Side-chain replacements in a minibinder against PAI 1

The target was protease synthase and sporulation negative regulatory protein PAI 1, from Bacteroidota. Its site spanned an exposed strand edge, the adjoining face of the sheet, and neighbouring loops and helices. The 74-residue binder was modelled with a strand paired along that edge, its helices over the sheet, and a loop reaching in between target helices.

Target sequence: MAELCHDESEFYFAVLENNVIGYLKINTGQAQTENQSLQALEIERIYVLQEFHGRKVGQLLFEKALALAQKKAVSFIWLGVWEKNSRAINFYRKNGFVAFDKHIFQLGDDKQIDIMMKKTIQLQHG

Starting binder: SILRVQLPKVTNGPEIETFEVEPGDDYYNPPNRRELLNMLADLEEMLERVRKNPVMRRLALGLRAKVRAELAAQ

The predicted pose of the binder on its target:
Amino acid sequence: MAELCHDESEFYFAVLENNVIGYLKINTGQAQTENQSLQALEIERIYVLQEFHGRKVGQLLFEKALALAQKKAVSFIWLGVWEKNSRAINFYRKNGFVAFDKHIFQLGDDKQIDIMMKKTIQLQHG
Amino acid sequence: SILRVQLPKVTNGPEIETFEVEPGDDYYNPPNRRELLNMLADLEEMLERVRKNPVMRRLALGLRAKVRAELAAQ
């Protein structure tokens, strides 16, 4: 069965003992939520159920996104993260992301600023 | 203790990998209402993609119930 309309936006569950405990959403190509290079992969969402925080599940999902970025031969990974979400920002900084832009989103009467962050993907030197 | 976590792709086809995860530093999702609502939207898209896969559909419905419960607790 071909699901070509879904290939540029992909979801992966994190499953423990037949229960979903988190998930990953990535986008490439035209499915990316902002106009970036076609040689980029967007991490749109990493989520882990609160009771599983501190158990490396988020790190595992991020490492899956890195593996997908390498498999897809993209030049970089990027994401937007709410400026007040300091825990997520620190997580991505620890993983080699650097901030490169800010984007404003209007939510009703409220404005939120997302910090745009990216990590360059390099071929492993052998 | 070690967690045995599977990372299946959310699709009608079978694709399963299993990973072992040790306790340690991790990514934390701060709870907020915007993120939970976005996750509900993601889950509706996921449920559409797995209409023909009963196992993945059950998993997606289970997560949706947990996200809805978390949203209601705010």
């Amino acid at each position: 069965m071909a699901e070509l309309c879904h290939d540029e936006s992909e979801f992966y569950f994190a499953v423990l003992e037949n229960n979903v405990i988190g998930y990953l959403k990535i986008n490439t190509g035209q499915a990316q939520t902002e106009n970036q290079s076609l040689q980029a992969l967007e991490i749109e969402r990493i989520y882990v159920l609160q009771e599983f925080h501190g158990r490396k599940v988020g790190q595992l999902l991020f490492e899956k996104a890195l593996a997908l970025a390498q498999k897809k031969a993209v030049s970089f990974i990027w994401l937007g993260v709410w400026e007040k979400n300091s825990r997520a920002i620190n997580f991505y900084r620890k993983n080699g992301f650097v901030a490169f832009d800010k984007h404003i989103f209007q939510l009703g009467d409220d404005k939120q600023i997302d910090i745009m962050m990216k990590k360059t993907i390099q071929l492993q030197h052998g | 203790s070690i967690l045995r976590v599977q990372l299946p792709k959310v699709t009608n086809g079978p694709e399963i990998e299993t990973f072992e995860v040790e306790p340690g530093d991790d990514y934390y999702n701060p709870p907020n209402r915007r993120e939970l609502l976005n996750m509900l939207a993601d889950l509706e898209e996921m449920l559409e993609r797995v209409r023909k896969n009963p196992v993945m559909r059950r998993l997606a419905l289970g997560l949706r119930a947990k996200v809805r419960a978390e949203l209601a607790a705010q």

All structures were computed, and the effect of each replacement was inferred from those predictions rather than measured. Each candidate was compared with the parent sequence, the best design up to that point, and its replacement was carried forward only if it did better.

1. Binder tyrosine 27 was changed to phenylalanine. This loop residue had nestled among target Ile46, Gly58, Ala88, Phe91 and Tyr92. The candidate was predicted to stick to the target about as well as the parent sequence. The new ring lost only the Tyr92 contact, suggesting that the hydroxyl added little.

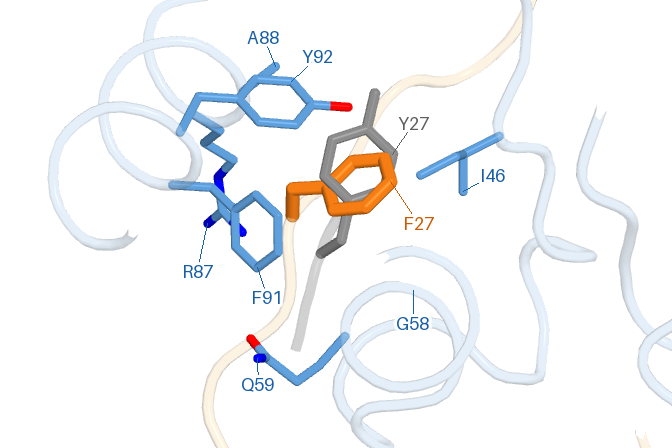
Tyrosine 27 (gray) to phenylalanine (orange), with target Ile46, Gly58, Ala88, Phe91 and Tyr92 in blue. Dashes in these pictures mark polar contacts in a single prediction; the text follows the consensus of the predictions, so the two can differ.

2. In the binder's first helix, glutamate 45, which rested on target Phe11, was changed to aspartate. Predicted affinity was maintained relative to the parent sequence. The shorter acid still reached Phe11, so the extra length seemed unnecessary.

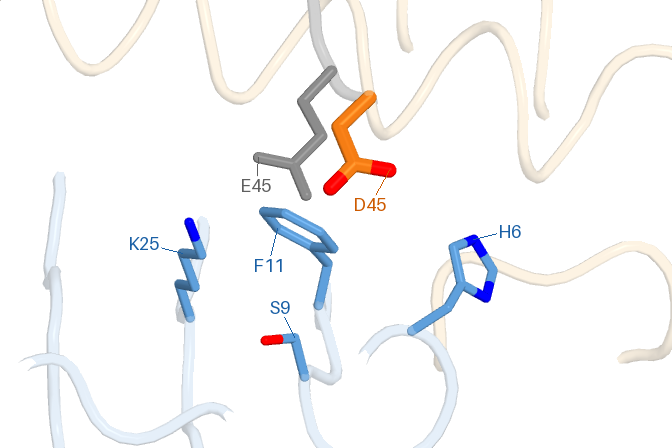
Glutamate 45 to aspartate, with target Phe11 and Lys25.

3. Binder arginine 49, a turn further along, was changed to lysine. It had hydrogen-bonded to the target's His6 side chain and His6 and Ser9 backbone, and lain against His6 and Phe11. The variant's affinity was estimated to be close to the parent's. Lysine gave up the His6 side-chain bond and packing but kept the backbone bonds and Phe11 contact, which apparently sufficed. Binder Glu45 also gained a salt bridge to target Lys25.

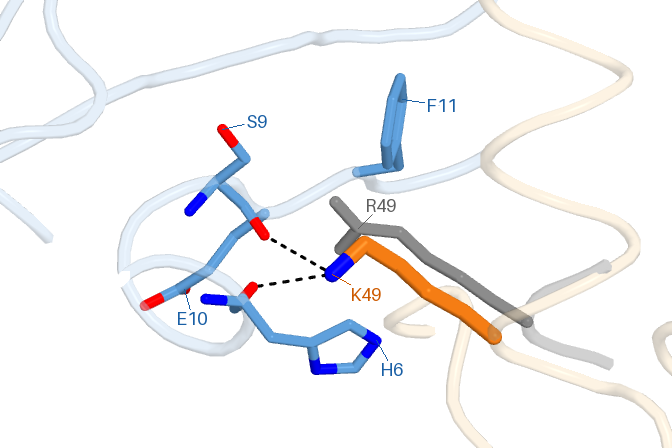
Arginine 49 to lysine, with target His6, Ser9 and Phe11.

4. On the binder's second strand, phenylalanine 19, which leaned on target Leu60, was changed to histidine. This binder was expected to hold the target about as well as the parent. Histidine also met Leu60, so a smaller, more polar ring seemed adequate.

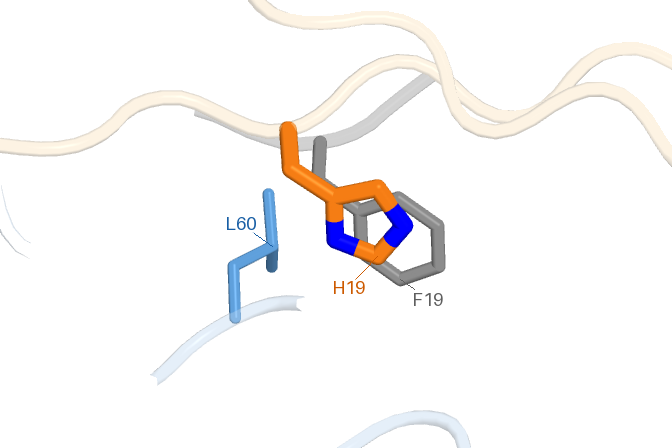
Phenylalanine 19 to histidine, with target Leu60.

5. Binder arginine 34, in the first helix, was changed to leucine. It had formed a hydrogen bond to target Gln112 and a salt bridge to Asp114. Computed affinity stayed near the parent's level. Leucine settled against target Leu107 and Gln112, and this packing may have offset the lost polar bonds.

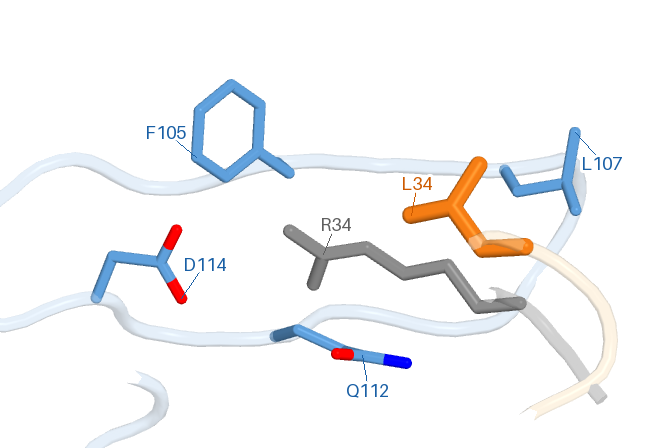
Arginine 34 to leucine, with target Leu107, Gln112 and Asp114.

6. At the binder's amino terminus, serine 1, which only grazed target Arg55, was changed to asparagine. Estimated affinity was similar to that of the parent sequence. The new residue hydrogen-bonded to Arg55 through its own backbone, probably a small contribution from a flexible chain end.

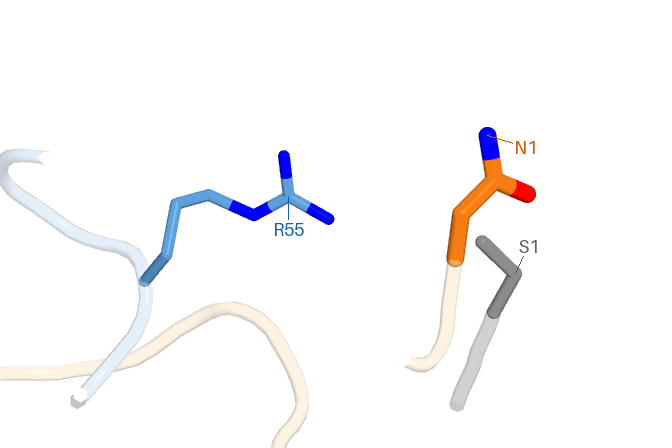
Serine 1 to asparagine, with target Arg55.

7. Binder aspartate 42, in the first helix, was changed to glutamate. On the target it had touched Phe11, hydrogen-bonded to Tyr23 and formed salt bridges with Lys25 and Arg45, close to the like-charged Glu44. The candidate was predicted to bind as well as the parent. Glutamate lost the Lys25 bridge but kept the Tyr23 bond and Arg45 bridge, perhaps enough to suit this partly basic patch.

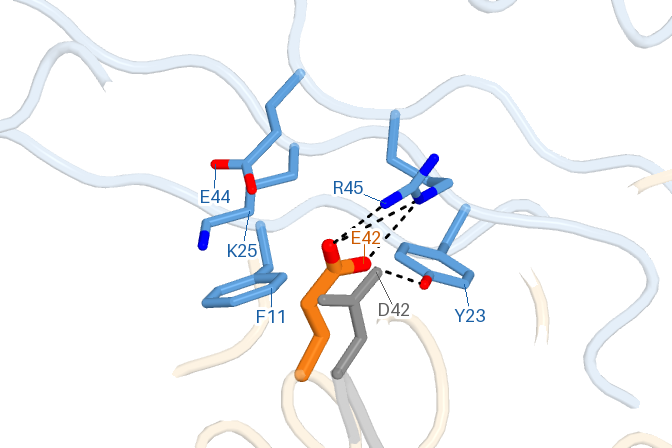
Aspartate 42 to glutamate, with target Tyr23, Lys25, Glu44 and Arg45.

8. In the binder's second helix, glutamate 70, which had no steady target contact, was changed to aspartate. Modelled affinity was essentially unchanged. Aspartate merely brushed target Tyr47, consistent with a position on the rim of the interface.

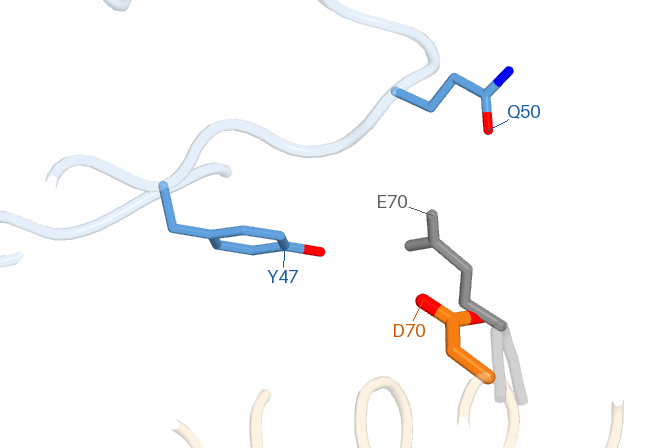
Glutamate 70 to aspartate, with target Tyr47 and Gln50.

9. Binder glutamate 45 was changed to arginine, reversing the charge of a residue that lay on target Phe11. The variant's affinity was estimated to be near the parent's. Arginine left Phe11 and sat close to the likewise positive target Lys25. Together with the aspartate result, this suggested that the position contributed little.

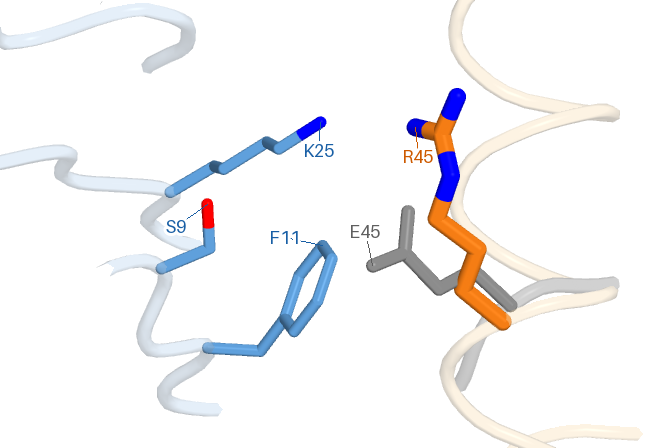
Glutamate 45 to arginine, with target Ser9, Phe11 and Lys25.

10. Binder leucine 63, which met target Val20 and Tyr23 from the second helix, was changed to alanine. The trimmed binder was predicted to stick about as well as the parent sequence. Alanine reached only Val20, but binder Val67 gained a contact with target Tyr47, possibly compensating.

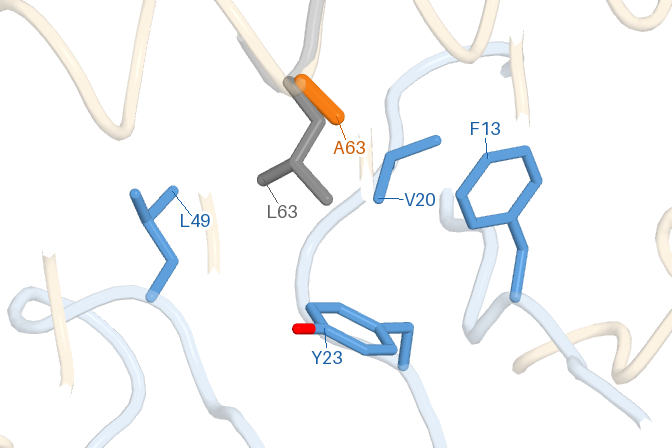
Leucine 63 to alanine, with target Val20 and Tyr23.

11. Binder phenylalanine 19, the ring beside target Leu60, was changed to tyrosine. Computed affinity held steady against the parent. Tyrosine kept the Leu60 contact, as histidine had, implying that this spot was indifferent to added polarity on the ring.

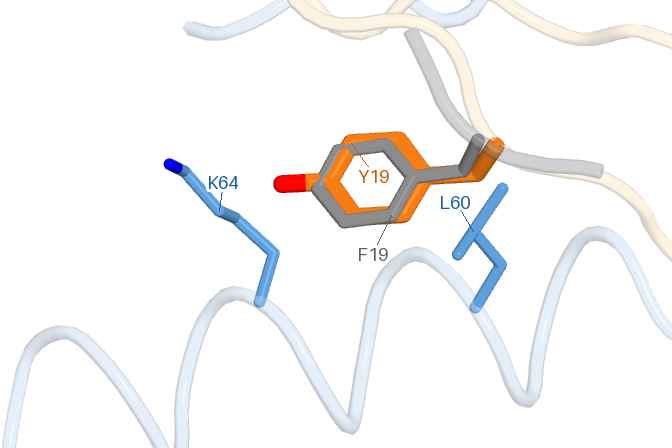
Phenylalanine 19 to tyrosine, with target Leu60 and Lys64.

12. On the binder's second strand, valine 21, which touched target Lys56 and Leu60, was changed to glycine. Estimated affinity was comparable to the parent's. Glycine scarcely reached Leu60, and binder Leu7 lost contact with that residue too. The contacts did not explain why this was tolerated.

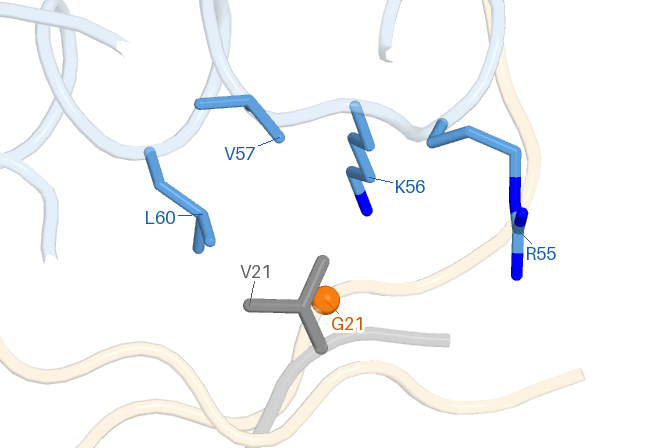
Valine 21 to glycine, with target Lys56 and Leu60.

13. On the binder's first strand, leucine 7 was changed to threonine. It had fitted against target Ala14, Leu60 and Lys64. The candidate was expected to bind about as well as the parent. Threonine retained only Leu60; the strand's backbone pairing may have made the lost packing dispensable.

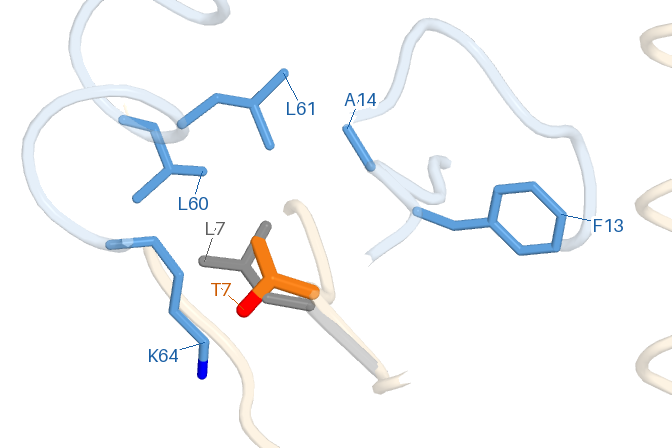
Leucine 7 to threonine, with target Ala14, Leu60 and Lys64.

14. Binder proline 8, in the same strand, was changed to isoleucine. It had shared a backbone hydrogen bond with target Phe13 and rested against Phe13 and Val15. Predicted affinity increased over the parent sequence, and this candidate became the new parent. Isoleucine kept the backbone bond and Val15 contact but no longer lay against Phe13. Binder Leu3 gained contact with target Phe52, while binder Val21 lost target Lys56. Added packing was thus no obvious explanation. More plausibly, a beta-branched residue suited the paired strand better than proline, whose ring restricts the backbone and leaves it no amide hydrogen.

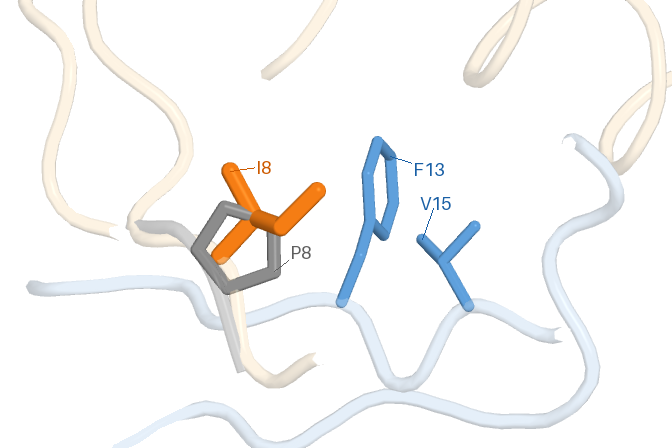
Proline 8 to isoleucine, with target Phe13 and Val15.

15. With Ile8 in place, binder leucine 7, still against target Ala14, Leu60 and Lys64, was changed to isoleucine. Affinity was estimated to be close to that of the new parent. Isoleucine kept those contacts and added target Tyr12. As with threonine, the extent of packing here seemed to matter little.

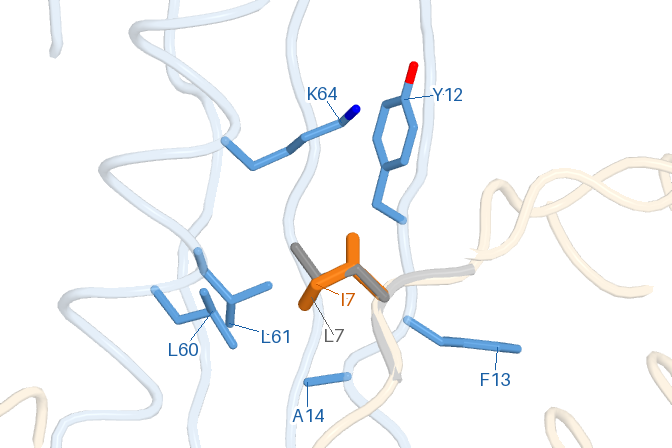
Leucine 7 to isoleucine, with target Tyr12, Ala14, Leu60 and Lys64.

16. Binder lysine 9, in the first strand, was changed to methionine. It had lain along target Glu10 and Tyr12, forming a salt bridge with Glu10. This binder was predicted to hold on as well as the parent. Methionine preserved the packing without the charge, suggesting that the bridge was worth little.

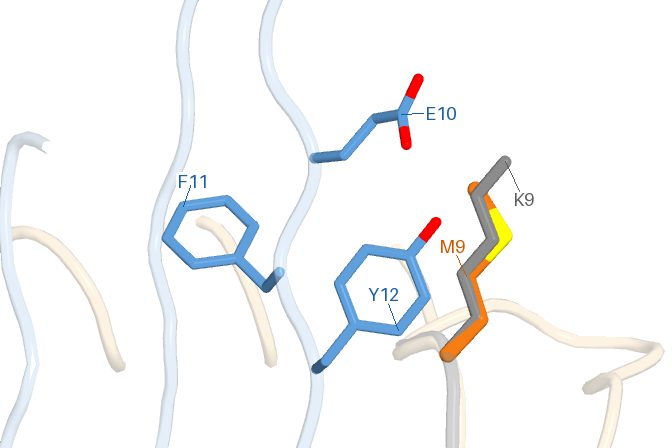
Lysine 9 to methionine, with target Glu10 and Tyr12.

17. In the loop before the binder's first helix, proline 30, which sat against target His53, was changed to aspartate. Computed affinity rose relative to the parent sequence, and the replacement was carried forward. Aspartate only skimmed target Trp82 and Asn85, but its neighbours' contacts shifted. Binder Asp26 and Tyr27 gained hydrogen bonds to the target backbone at Gly54 and Ile46, respectively, and binder Tyr28 came against Gly54. Bonds from binder Asp26 to the target Val57 backbone and from binder Asn29 to target Asn85 were lost. Removing proline's constraint may have let the loop seat better.

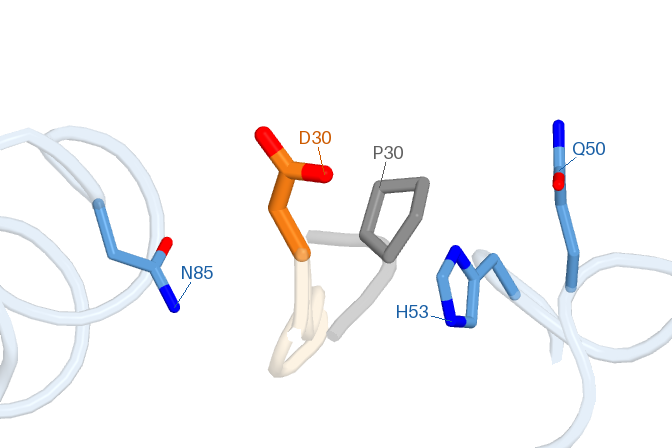
Proline 30 to aspartate, with target Gln50, His53 and Asn85.

18. In the binder's first helix, asparagine 38, in faint contact with target Arg45, was changed to arginine. The variant's estimated affinity was about that of the parent. Arginine only grazed target Arg45 and Phe105, probably too lightly to matter.

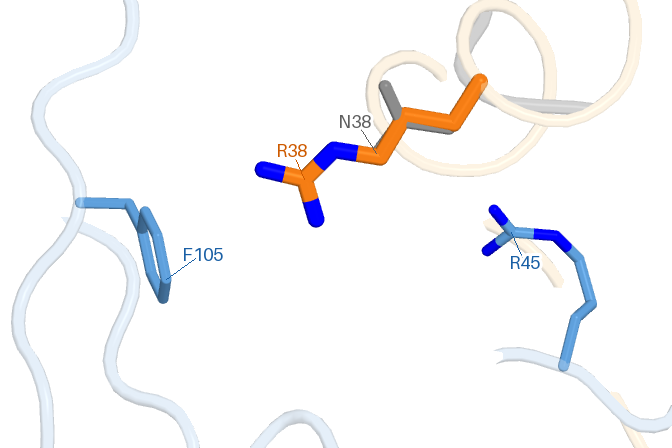
Asparagine 38 to arginine, with target Arg45 and Phe105.

The best design was candidate 17, which combined proline 8 to isoleucine with proline 30 to aspartate. It was predicted to bind far better than the starting binder, and its interface was modelled with confidence.

Final binder: SILRVQLIKVTNGPEIETFEVEPGDDYYNDPNRRELLNMLADLEEMLERVRKNPVMRRLALGLRAKVRAELAAQ

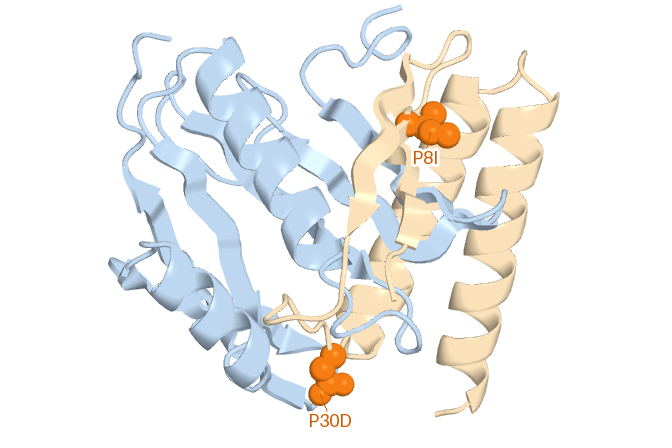
The final complex, with the target pale blue, the binder pale orange, and the replaced side chains Ile8 and Asp30 as orange spheres.

The predictions favored a binder strand whose positions 6, 8 and 10 paired with the backbone of target Val15, Phe13 and Phe11, with strand-forming isoleucine at 8. In the binder loop, the favored design had Asp26 bonding to the target backbone between Gly54 and Gln59, an aromatic ring at 27 beside target Phe91, and aspartate at 30. Hydrophobic binder Met39, Met46 and Leu59 covered the target sheet around Phe13 and Tyr23, although these, like Asp26, were never varied. Either acid served at binder position 42, facing target Arg45, and either arginine or lysine at 49. The predictions argued for avoiding proline at binder positions 8 and 30, and gave little reason to chase extra packing or charge pairs at 7, 9, 34 or 45.